Our target is the acyl carrier protein from Erysipelotrichales.

Here is its sequence: MEYFDRIKEVLNDKLHGKELTLDSSFRDLGIDSLDLVDLVFELEEEIGVEFEDEELMSITTVKDLLTLIDKKTA

And here is the starting binder, a nanobody, numbered sequentially along its chain: DVQLQASGGGSVQAGGSLRLSCVASQNIFETYRSGWYRQVPGSQRERVALIFRALPAYAGSVEGRFTISRDNAKNSIYLQMNNLKPEDSAVYYCRAPRGNDYWGQGTQVTVSS

Every structure and effect we discuss is a computed prediction, not a measurement, and real binding may differ.

## Candidate 1

The variant combining p.Glu30Arg in CDR1, p.Phe52Leu and p.Pro56Ile in CDR2, and p.Pro97Ile in CDR3 shows a predicted gain in affinity. The binder's Phe52 lies against the target's Val37, Val40, Phe41 and Leu56, whereas the smaller leucine keeps only Phe41. The new Ile97 also reaches that ring, a natural partner for a hydrophobic side chain. Positions 30 and 56 make no lasting contact before or after.

Nearby, the binder's Leu50 picks up the target's Val37, while Ala57 lets go of it, Leu55 leaves the target's Met57, and Tyr58 loses its backbone hydrogen bond to the target's Ser33. We cannot credit any single change, and all four go forward as our baseline, the best design so far.

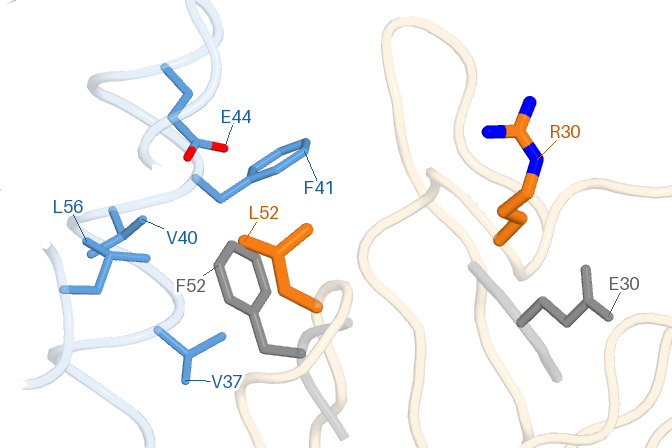
Here are p.Phe52Leu and p.Glu30Arg with the target's Val37, Val40, Phe41, Glu44 and Leu56, old side chains in gray, new ones in orange and target residues in blue. The close-ups each come from a single predicted structure, whose polar contacts are dashed; a bond that most other predictions lack is treated as absent in the text.

## Candidate 2

Next comes p.Leu52Asn in CDR2, and binding drops, according to the model. The baseline's leucine rests on the target's Phe41; with asparagine, the binder cannot be placed reliably. The two side chains are similar in size, so the likely trouble is a polar amide facing a greasy surface. We keep leucine.

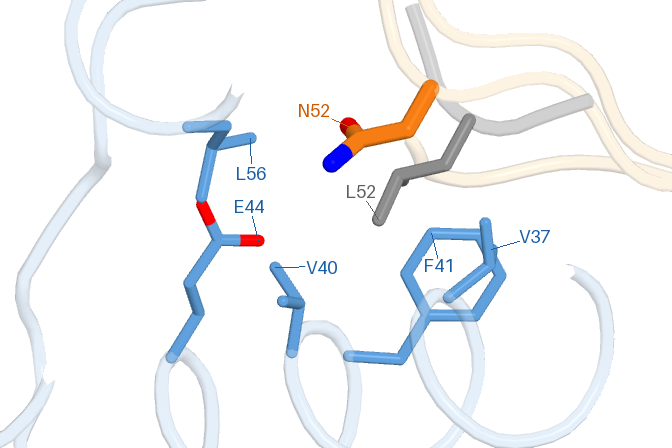
This is p.Leu52Asn beside the target's Val37, Val40, Phe41, Glu44 and Leu56.

## Candidate 3

After p.Leu52Thr, p.Arg53Leu, p.Ala54Val and p.Tyr58Gln, all in CDR2, predicted affinity stands far below the baseline's. Consider what the original residues do. Leu52 covers the target's Phe41, Ala54 sits against its Asp53, and Tyr58 grazes its Ser33 and Leu34. The binder's Arg53 forms a salt bridge with Glu44, leans on Glu50 and hydrogen-bonds to the backbone of Phe51. No dependable pose emerges for the variant, so we cannot trace the damage to one change, and we keep none.

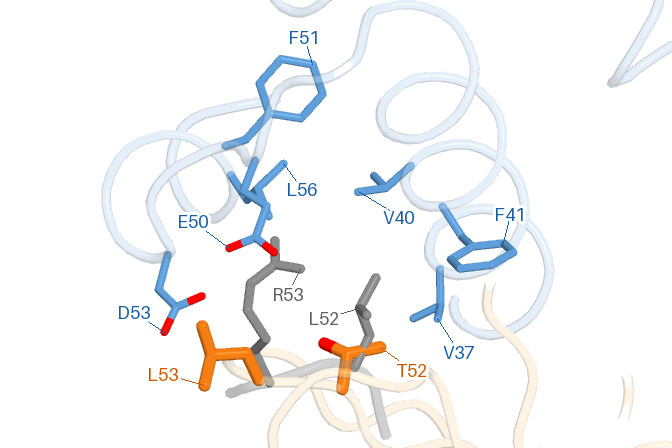
We see p.Arg53Leu and p.Leu52Thr laid onto the baseline's pose, near the target's Val37, Val40, Phe41, Glu50, Phe51, Asp53 and Leu56.

## Candidate 4

Combining p.Arg33Asn in CDR1 with p.Leu52Phe, p.Arg53Tyr and p.Ala57Pro in CDR2 gives a large predicted loss of affinity. In the baseline, Arg33 lies along the target's Val37 and Phe41 and pairs with its Asp38, while Ala57 rests on its Ser33 and Leu34. Replacing both arginines removes positive charges that face the target's Asp38 and Glu44, and proline constrains the loop. Either could matter, as could restoring Phe52, but the pose is too uncertain to tell. The baseline stays.

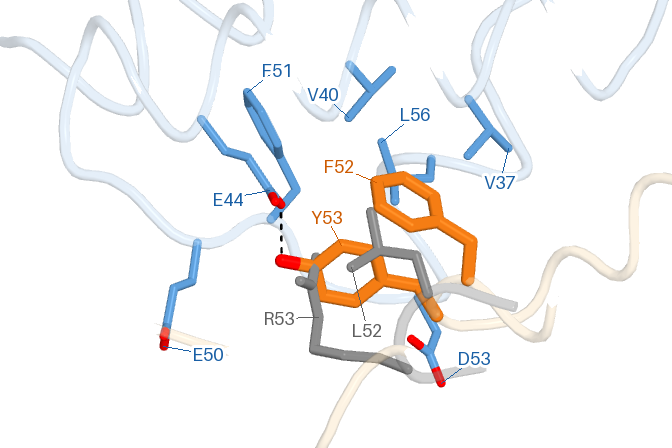
The view shows p.Arg53Tyr and p.Leu52Phe with the target's Val37, Val40, Glu44, Glu50, Phe51, Asp53 and Leu56.

## Candidate 5

We try p.Leu52Gly alone in CDR2, and modelled binding falls sharply. Glycine has no side chain to put against the target's Phe41, and the model finds no convincing arrangement for the complex. Taken with the asparagine result, this suggests that position 52 needs hydrophobic bulk, though glycine may also loosen the loop. Leucine remains.

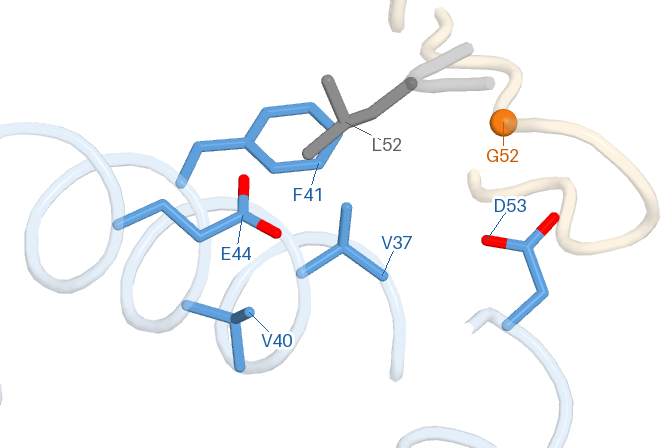
Here is p.Leu52Gly near the target's Val37, Val40, Phe41, Glu44 and Asp53.

## Candidate 6

With p.Leu50Ile, p.Leu52Ile and p.Tyr58Leu in CDR2, plus p.Arg98Ala in CDR3, expected affinity sits well below the baseline's. The binder's two leucines cover the target's Leu34, Val37 and Phe41, while Tyr58 and Arg98 only skim the surface. Isoleucine is just as greasy as leucine but branches closer to the backbone, so shape may matter here. With four changes and no trustworthy pose, that remains a guess, and we discard the set.

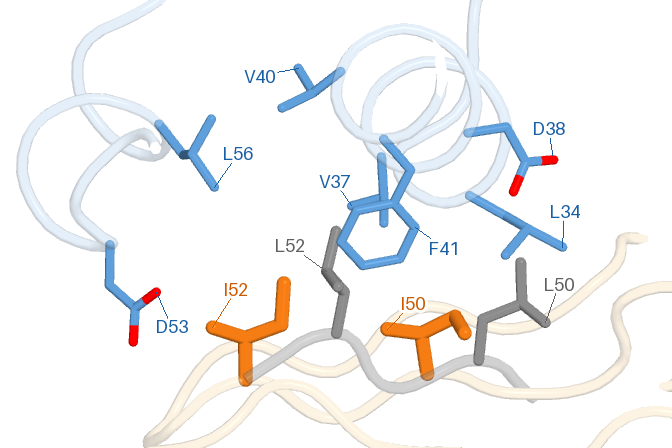
These are p.Leu50Ile and p.Leu52Ile with the target's Leu34, Val37, Asp38, Val40, Phe41, Asp53 and Leu56.

## Candidate 7

The variant p.Leu50His, in CDR2, brings a steep loss in predicted affinity. The binder's Leu50 nestles against the target's Leu34 and Val37, both aliphatic. Histidine offers them a flat, polar ring, which is probably a poor match in both shape and chemistry. The model no longer settles on a binding mode, and we keep Leu50.

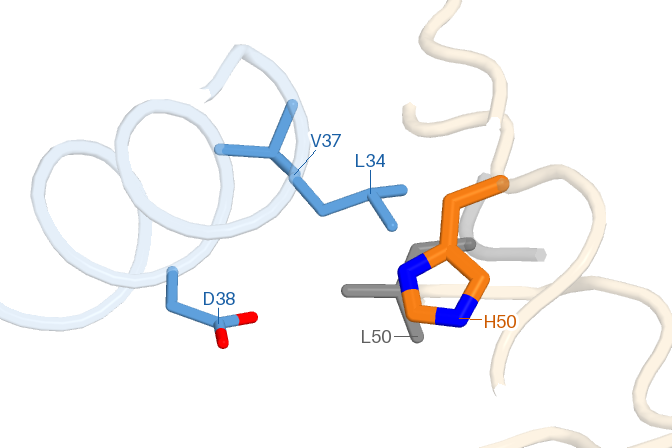
This view places p.Leu50His beside the target's Leu34, Val37 and Asp38.

## Candidate 8

Now we try p.Arg33Lys in CDR1, and binding rises substantially, according to the model. Lysine does what arginine does: its hydrocarbon stretch lies on the target's Val37 and Phe41, and its charged tip forms a salt bridge with Asp38. So the contacts do not explain the gain. Perhaps the slimmer tip fits more comfortably. This variant becomes the baseline.

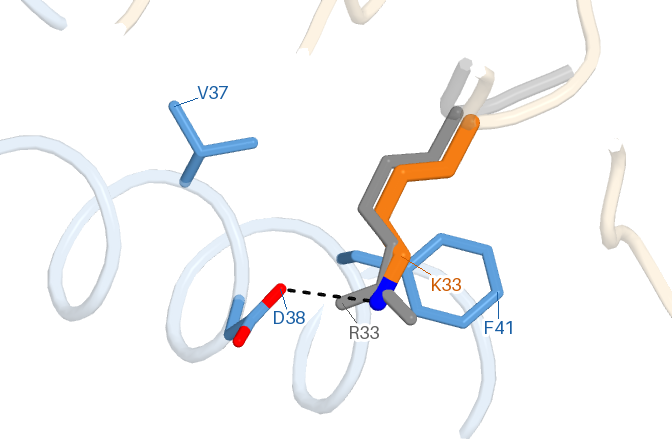
We see p.Arg33Lys with the target's Val37, Asp38 and Phe41.

## Candidate 9

Predicted affinity after p.Ala57Gly, in CDR2, stands above the baseline's. Alanine presses on the target's Ser33 and Leu34, whereas glycine only brushes those residues and Val37. But look at the neighbors. The binder's Arg53 now reaches the target's Leu56, Leu55 reaches its Leu36, and Tyr58 regains the backbone hydrogen bond to its Ser33. Removing a methyl group, or freeing the backbone, seems to let the loop settle better. We carry Gly57 forward.

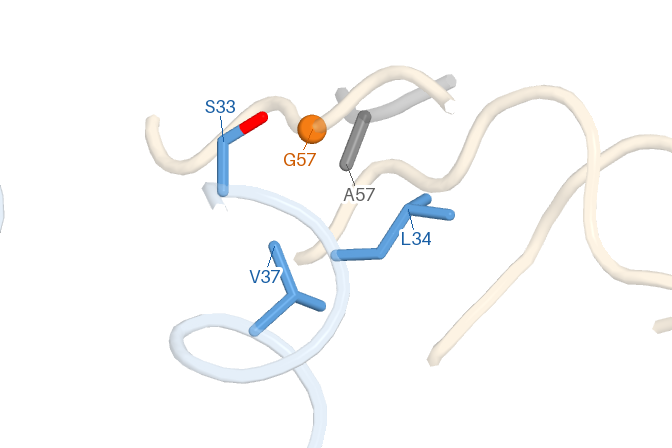
Here is p.Ala57Gly next to the target's Ser33, Leu34 and Val37.

## Candidate 10

For p.Lys33Pro, in CDR1, the prediction is a loss of affinity. Proline still touches the target's Phe41, but gives up lysine's contact with Val37 and its salt bridge to Asp38. The binder's Arg98 also loses its salt bridge to the target's Glu50. A new backbone hydrogen bond from Ala54 to the target's Asp53 apparently cannot compensate. Position 33 seems to need reach and positive charge, so lysine stays.

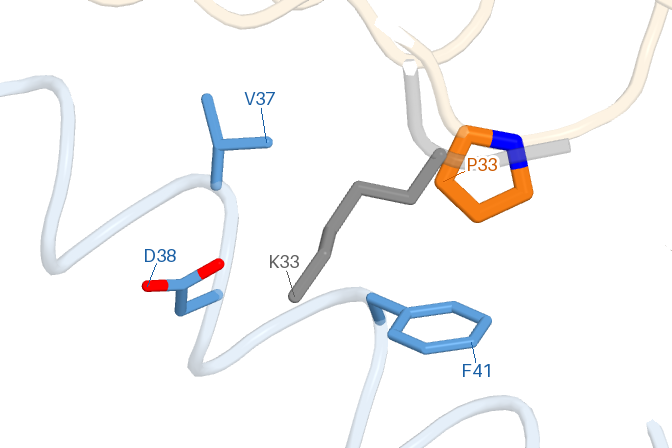
This is p.Lys33Pro with the target's Val37, Asp38 and Phe41.

## Candidate 11

We try p.Leu55Tyr in CDR2, and computed binding weakens. Leucine sits against the target's Leu36, Val37 and Val40. Tyrosine keeps those partners and adds the target's Leu56, but the binder's Arg53 loses its own contact with that residue. The larger ring may simply displace a neighbor, which reminds us that a side chain can touch more without helping. We retain Leu55.

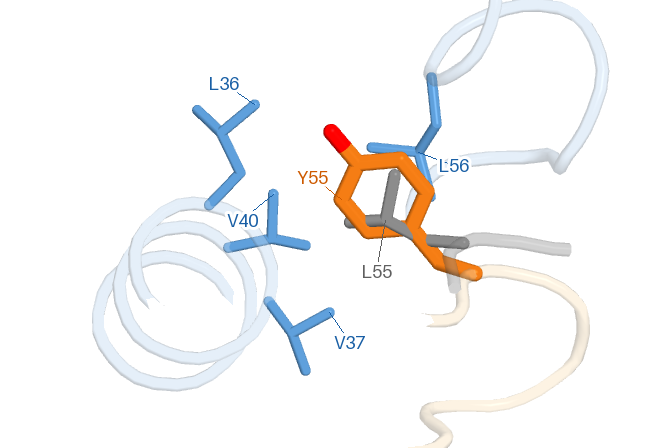
The close-up shows p.Leu55Tyr among the target's Leu36, Val37, Val40 and Leu56.

## Candidate 12

After p.Ile56Val, in CDR2, expected affinity is about level with the baseline's. Both side chains make only glancing contact with the target's Ser33 and Val37. Trimming one carbon from a residue at the margin presumably costs little and offers little. The baseline keeps isoleucine.

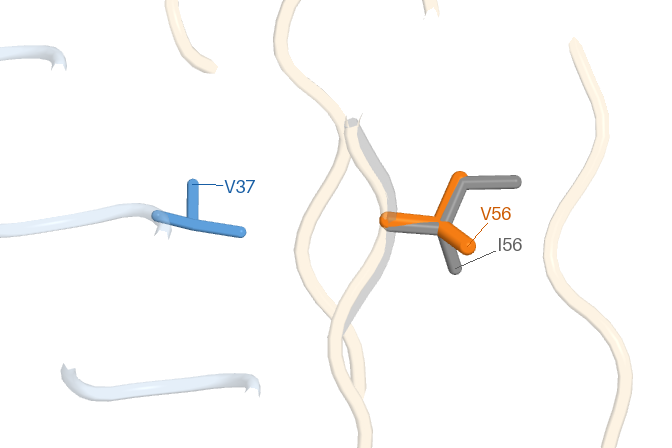
Here we have p.Ile56Val near the target's Val37.

## Candidate 13

The variant carrying p.Ala54Ser, p.Gly57Glu and p.Tyr58Ala in CDR2, with p.Arg98Ile in CDR3, shows a large predicted loss. In the baseline, Ala54 rests on the target's Asp53 and Met57, Tyr58 bonds through its backbone to Ser33, and Arg98 pairs with Glu50. The changes remove that positive charge and put a bulky acid at position 57, facing an already acidic target. Both are plausible liabilities, but we have no reliable pose and cannot separate the four. None is kept.

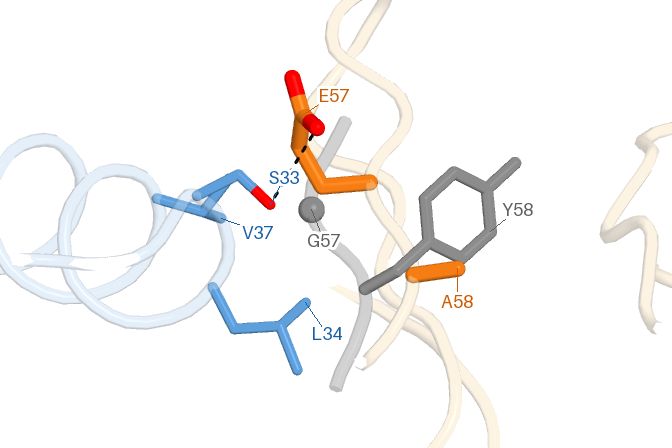
We see p.Gly57Glu and p.Tyr58Ala beside the target's Ser33, Leu34 and Val37.

## Candidate 14

Next is p.Leu55Phe in CDR2, and binding drops in the model. Like tyrosine, phenylalanine keeps leucine's contacts with the target's Leu36, Val37 and Val40 and adds Leu56, which the binder's Arg53 again gives up. Since this ring has no hydroxyl, the shared problem is probably aromatic bulk or shape. Leucine stays.

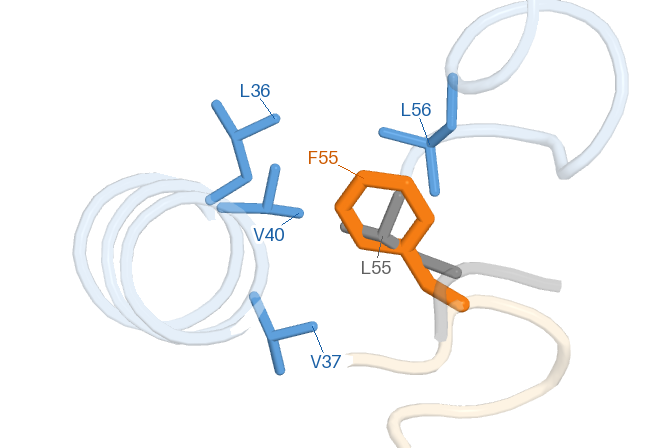
This is p.Leu55Phe among the target's Leu36, Val37, Val40 and Leu56.

## Candidate 15

With p.Gly57Ser in CDR2, modelled affinity stands below the baseline's. Serine presses on the target's Ser33 and Leu34, much as alanine does, and the framework's Arg47 gains a hydrogen bond to the backbone of that Leu34. Yet the contacts that arrived with glycine disappear: Arg53 with the target's Leu56, Leu55 with its Leu36, and Tyr58 with its Ser33. Even a small side chain here seems to hinder the loop, so we keep glycine.

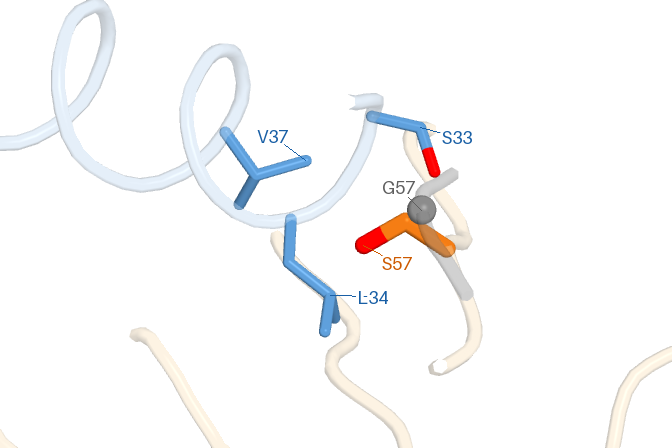
Here is p.Gly57Ser against the target's Ser33, Leu34 and Val37.

## Candidate 16

The variant p.Arg53Gly, in CDR2, leaves predicted affinity roughly unchanged. Gone are arginine's salt bridge to the target's Glu44, its hydrogen bond to the Phe51 backbone and its packing on Glu50 and Leu56; glycine merely grazes Asp53 and Leu56. Other binder residues may make up the difference, as Thr31 meets the target's Glu50, Arg98 meets its Phe41, and the Ala54 backbone bonds to its Asp53. A well-connected residue can evidently be replaceable. With no clear gain, Arg53 stays.

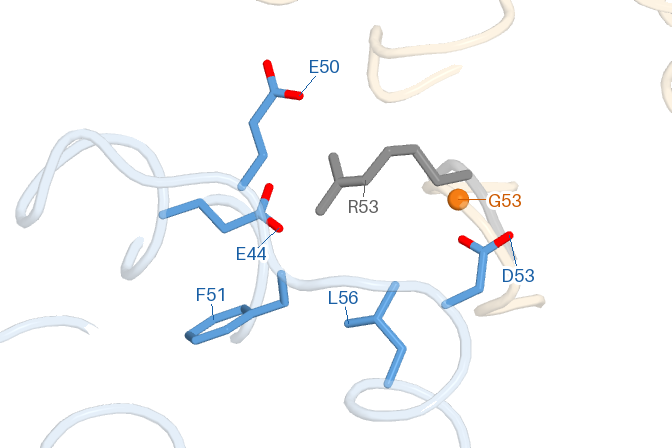
The view shows p.Arg53Gly with the target's Glu44, Glu50, Phe51, Asp53 and Leu56.

## Candidate 17

We try p.Thr31Pro in CDR1, p.Leu50Ala and p.Gly57Asn in CDR2, and p.Arg98Lys in CDR3; predicted binding falls steeply. The baseline's Thr31 skims the target's Glu50, with which Arg98 forms a salt bridge, and lysine at least preserves that charge. Shortening Leu50 removes bulk from the target's Leu34 and Val37, while asparagine may crowd position 57. Earlier single changes make those two the natural suspects, but the pose is unresolved and neither is isolated. The baseline holds.

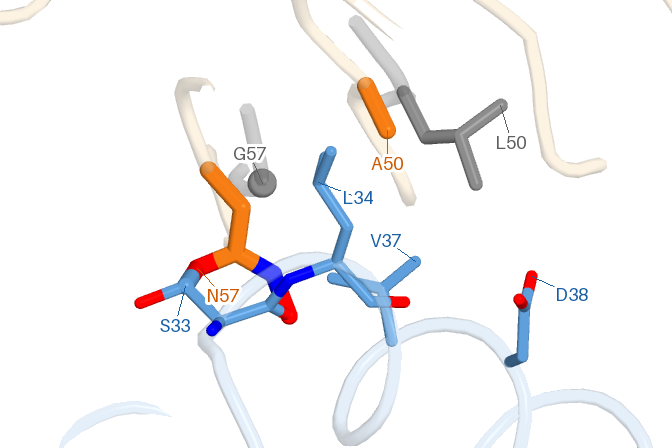
These are p.Gly57Asn and p.Leu50Ala near the target's Ser33, Leu34, Val37 and Asp38.

## Candidate 18

Computed affinity after p.Tyr58Gln, in CDR2, is about the same as the baseline's. Both residues hydrogen-bond to the target's Ser33 through their own backbone, which probably explains why the side chain matters little. This change also appears in candidate 3, and its neutrality here points toward the other changes in that set, though the background differs. We keep tyrosine.

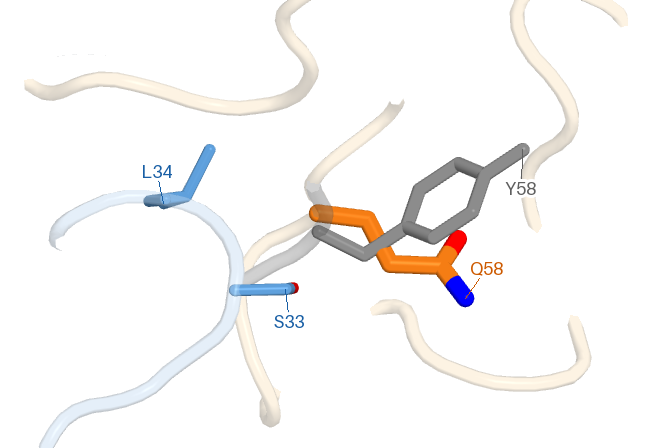
Here is p.Tyr58Gln beside the target's Ser33 and Leu34.

## The design and its target

Our best design is candidate 9, carrying p.Glu30Arg, p.Arg33Lys, p.Phe52Leu, p.Pro56Ile, p.Ala57Gly and p.Pro97Ile. Its predicted binding is far better than the starting nanobody's, and its interface is modelled with confidence.

Here is its sequence: DVQLQASGGGSVQAGGSLRLSCVASQNIFRTYKSGWYRQVPGSQRERVALILRALIGYAGSVEGRFTISRDNAKNSIYLQMNNLKPEDSAVYYCRAIRGNDYWGQGTQVTVSS

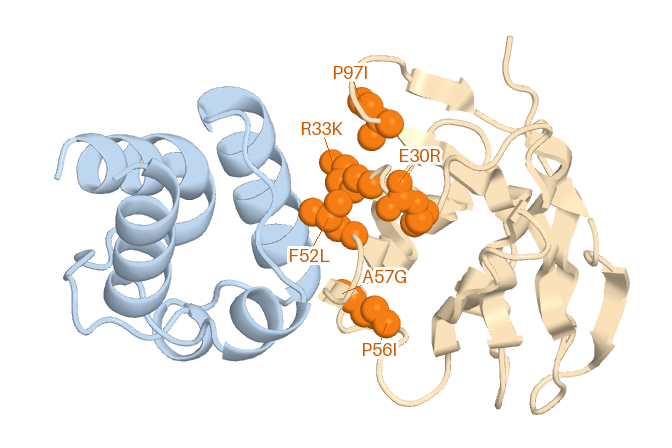
This is the whole final complex, with the target in pale blue, the binder in pale orange, and side chains that differ from the start as orange spheres.

So what does this target want? The predictions favor aliphatic side chains over its helical hydrophobic patch: the binder's Leu50 on Leu34 and Val37, Leu52 on Phe41, and Leu55 on Leu36, Val37 and Val40. The binder's Ile97 also covers Phe41, though it is never tested alone.

Around that patch, the modelled interface sets positive charges against the target's acids. Lysine is the favored choice at binder position 33, spanning Val37 and Phe41 to reach Asp38. The framework's Arg47, never varied, pairs with Asp35 and Asp38 despite the target's nearby Lys14, and Arg98 pairs with Glu50. The binder's Arg53 reaches Glu44, but glycine serves about as well there.

Finally, the predictions favor glycine at binder position 57 and tolerate valine at 56 and glutamine at 58. They argue against histidine at 50, asparagine or glycine at 52, aromatic rings at 55, proline at 33, and even a small side chain at 57.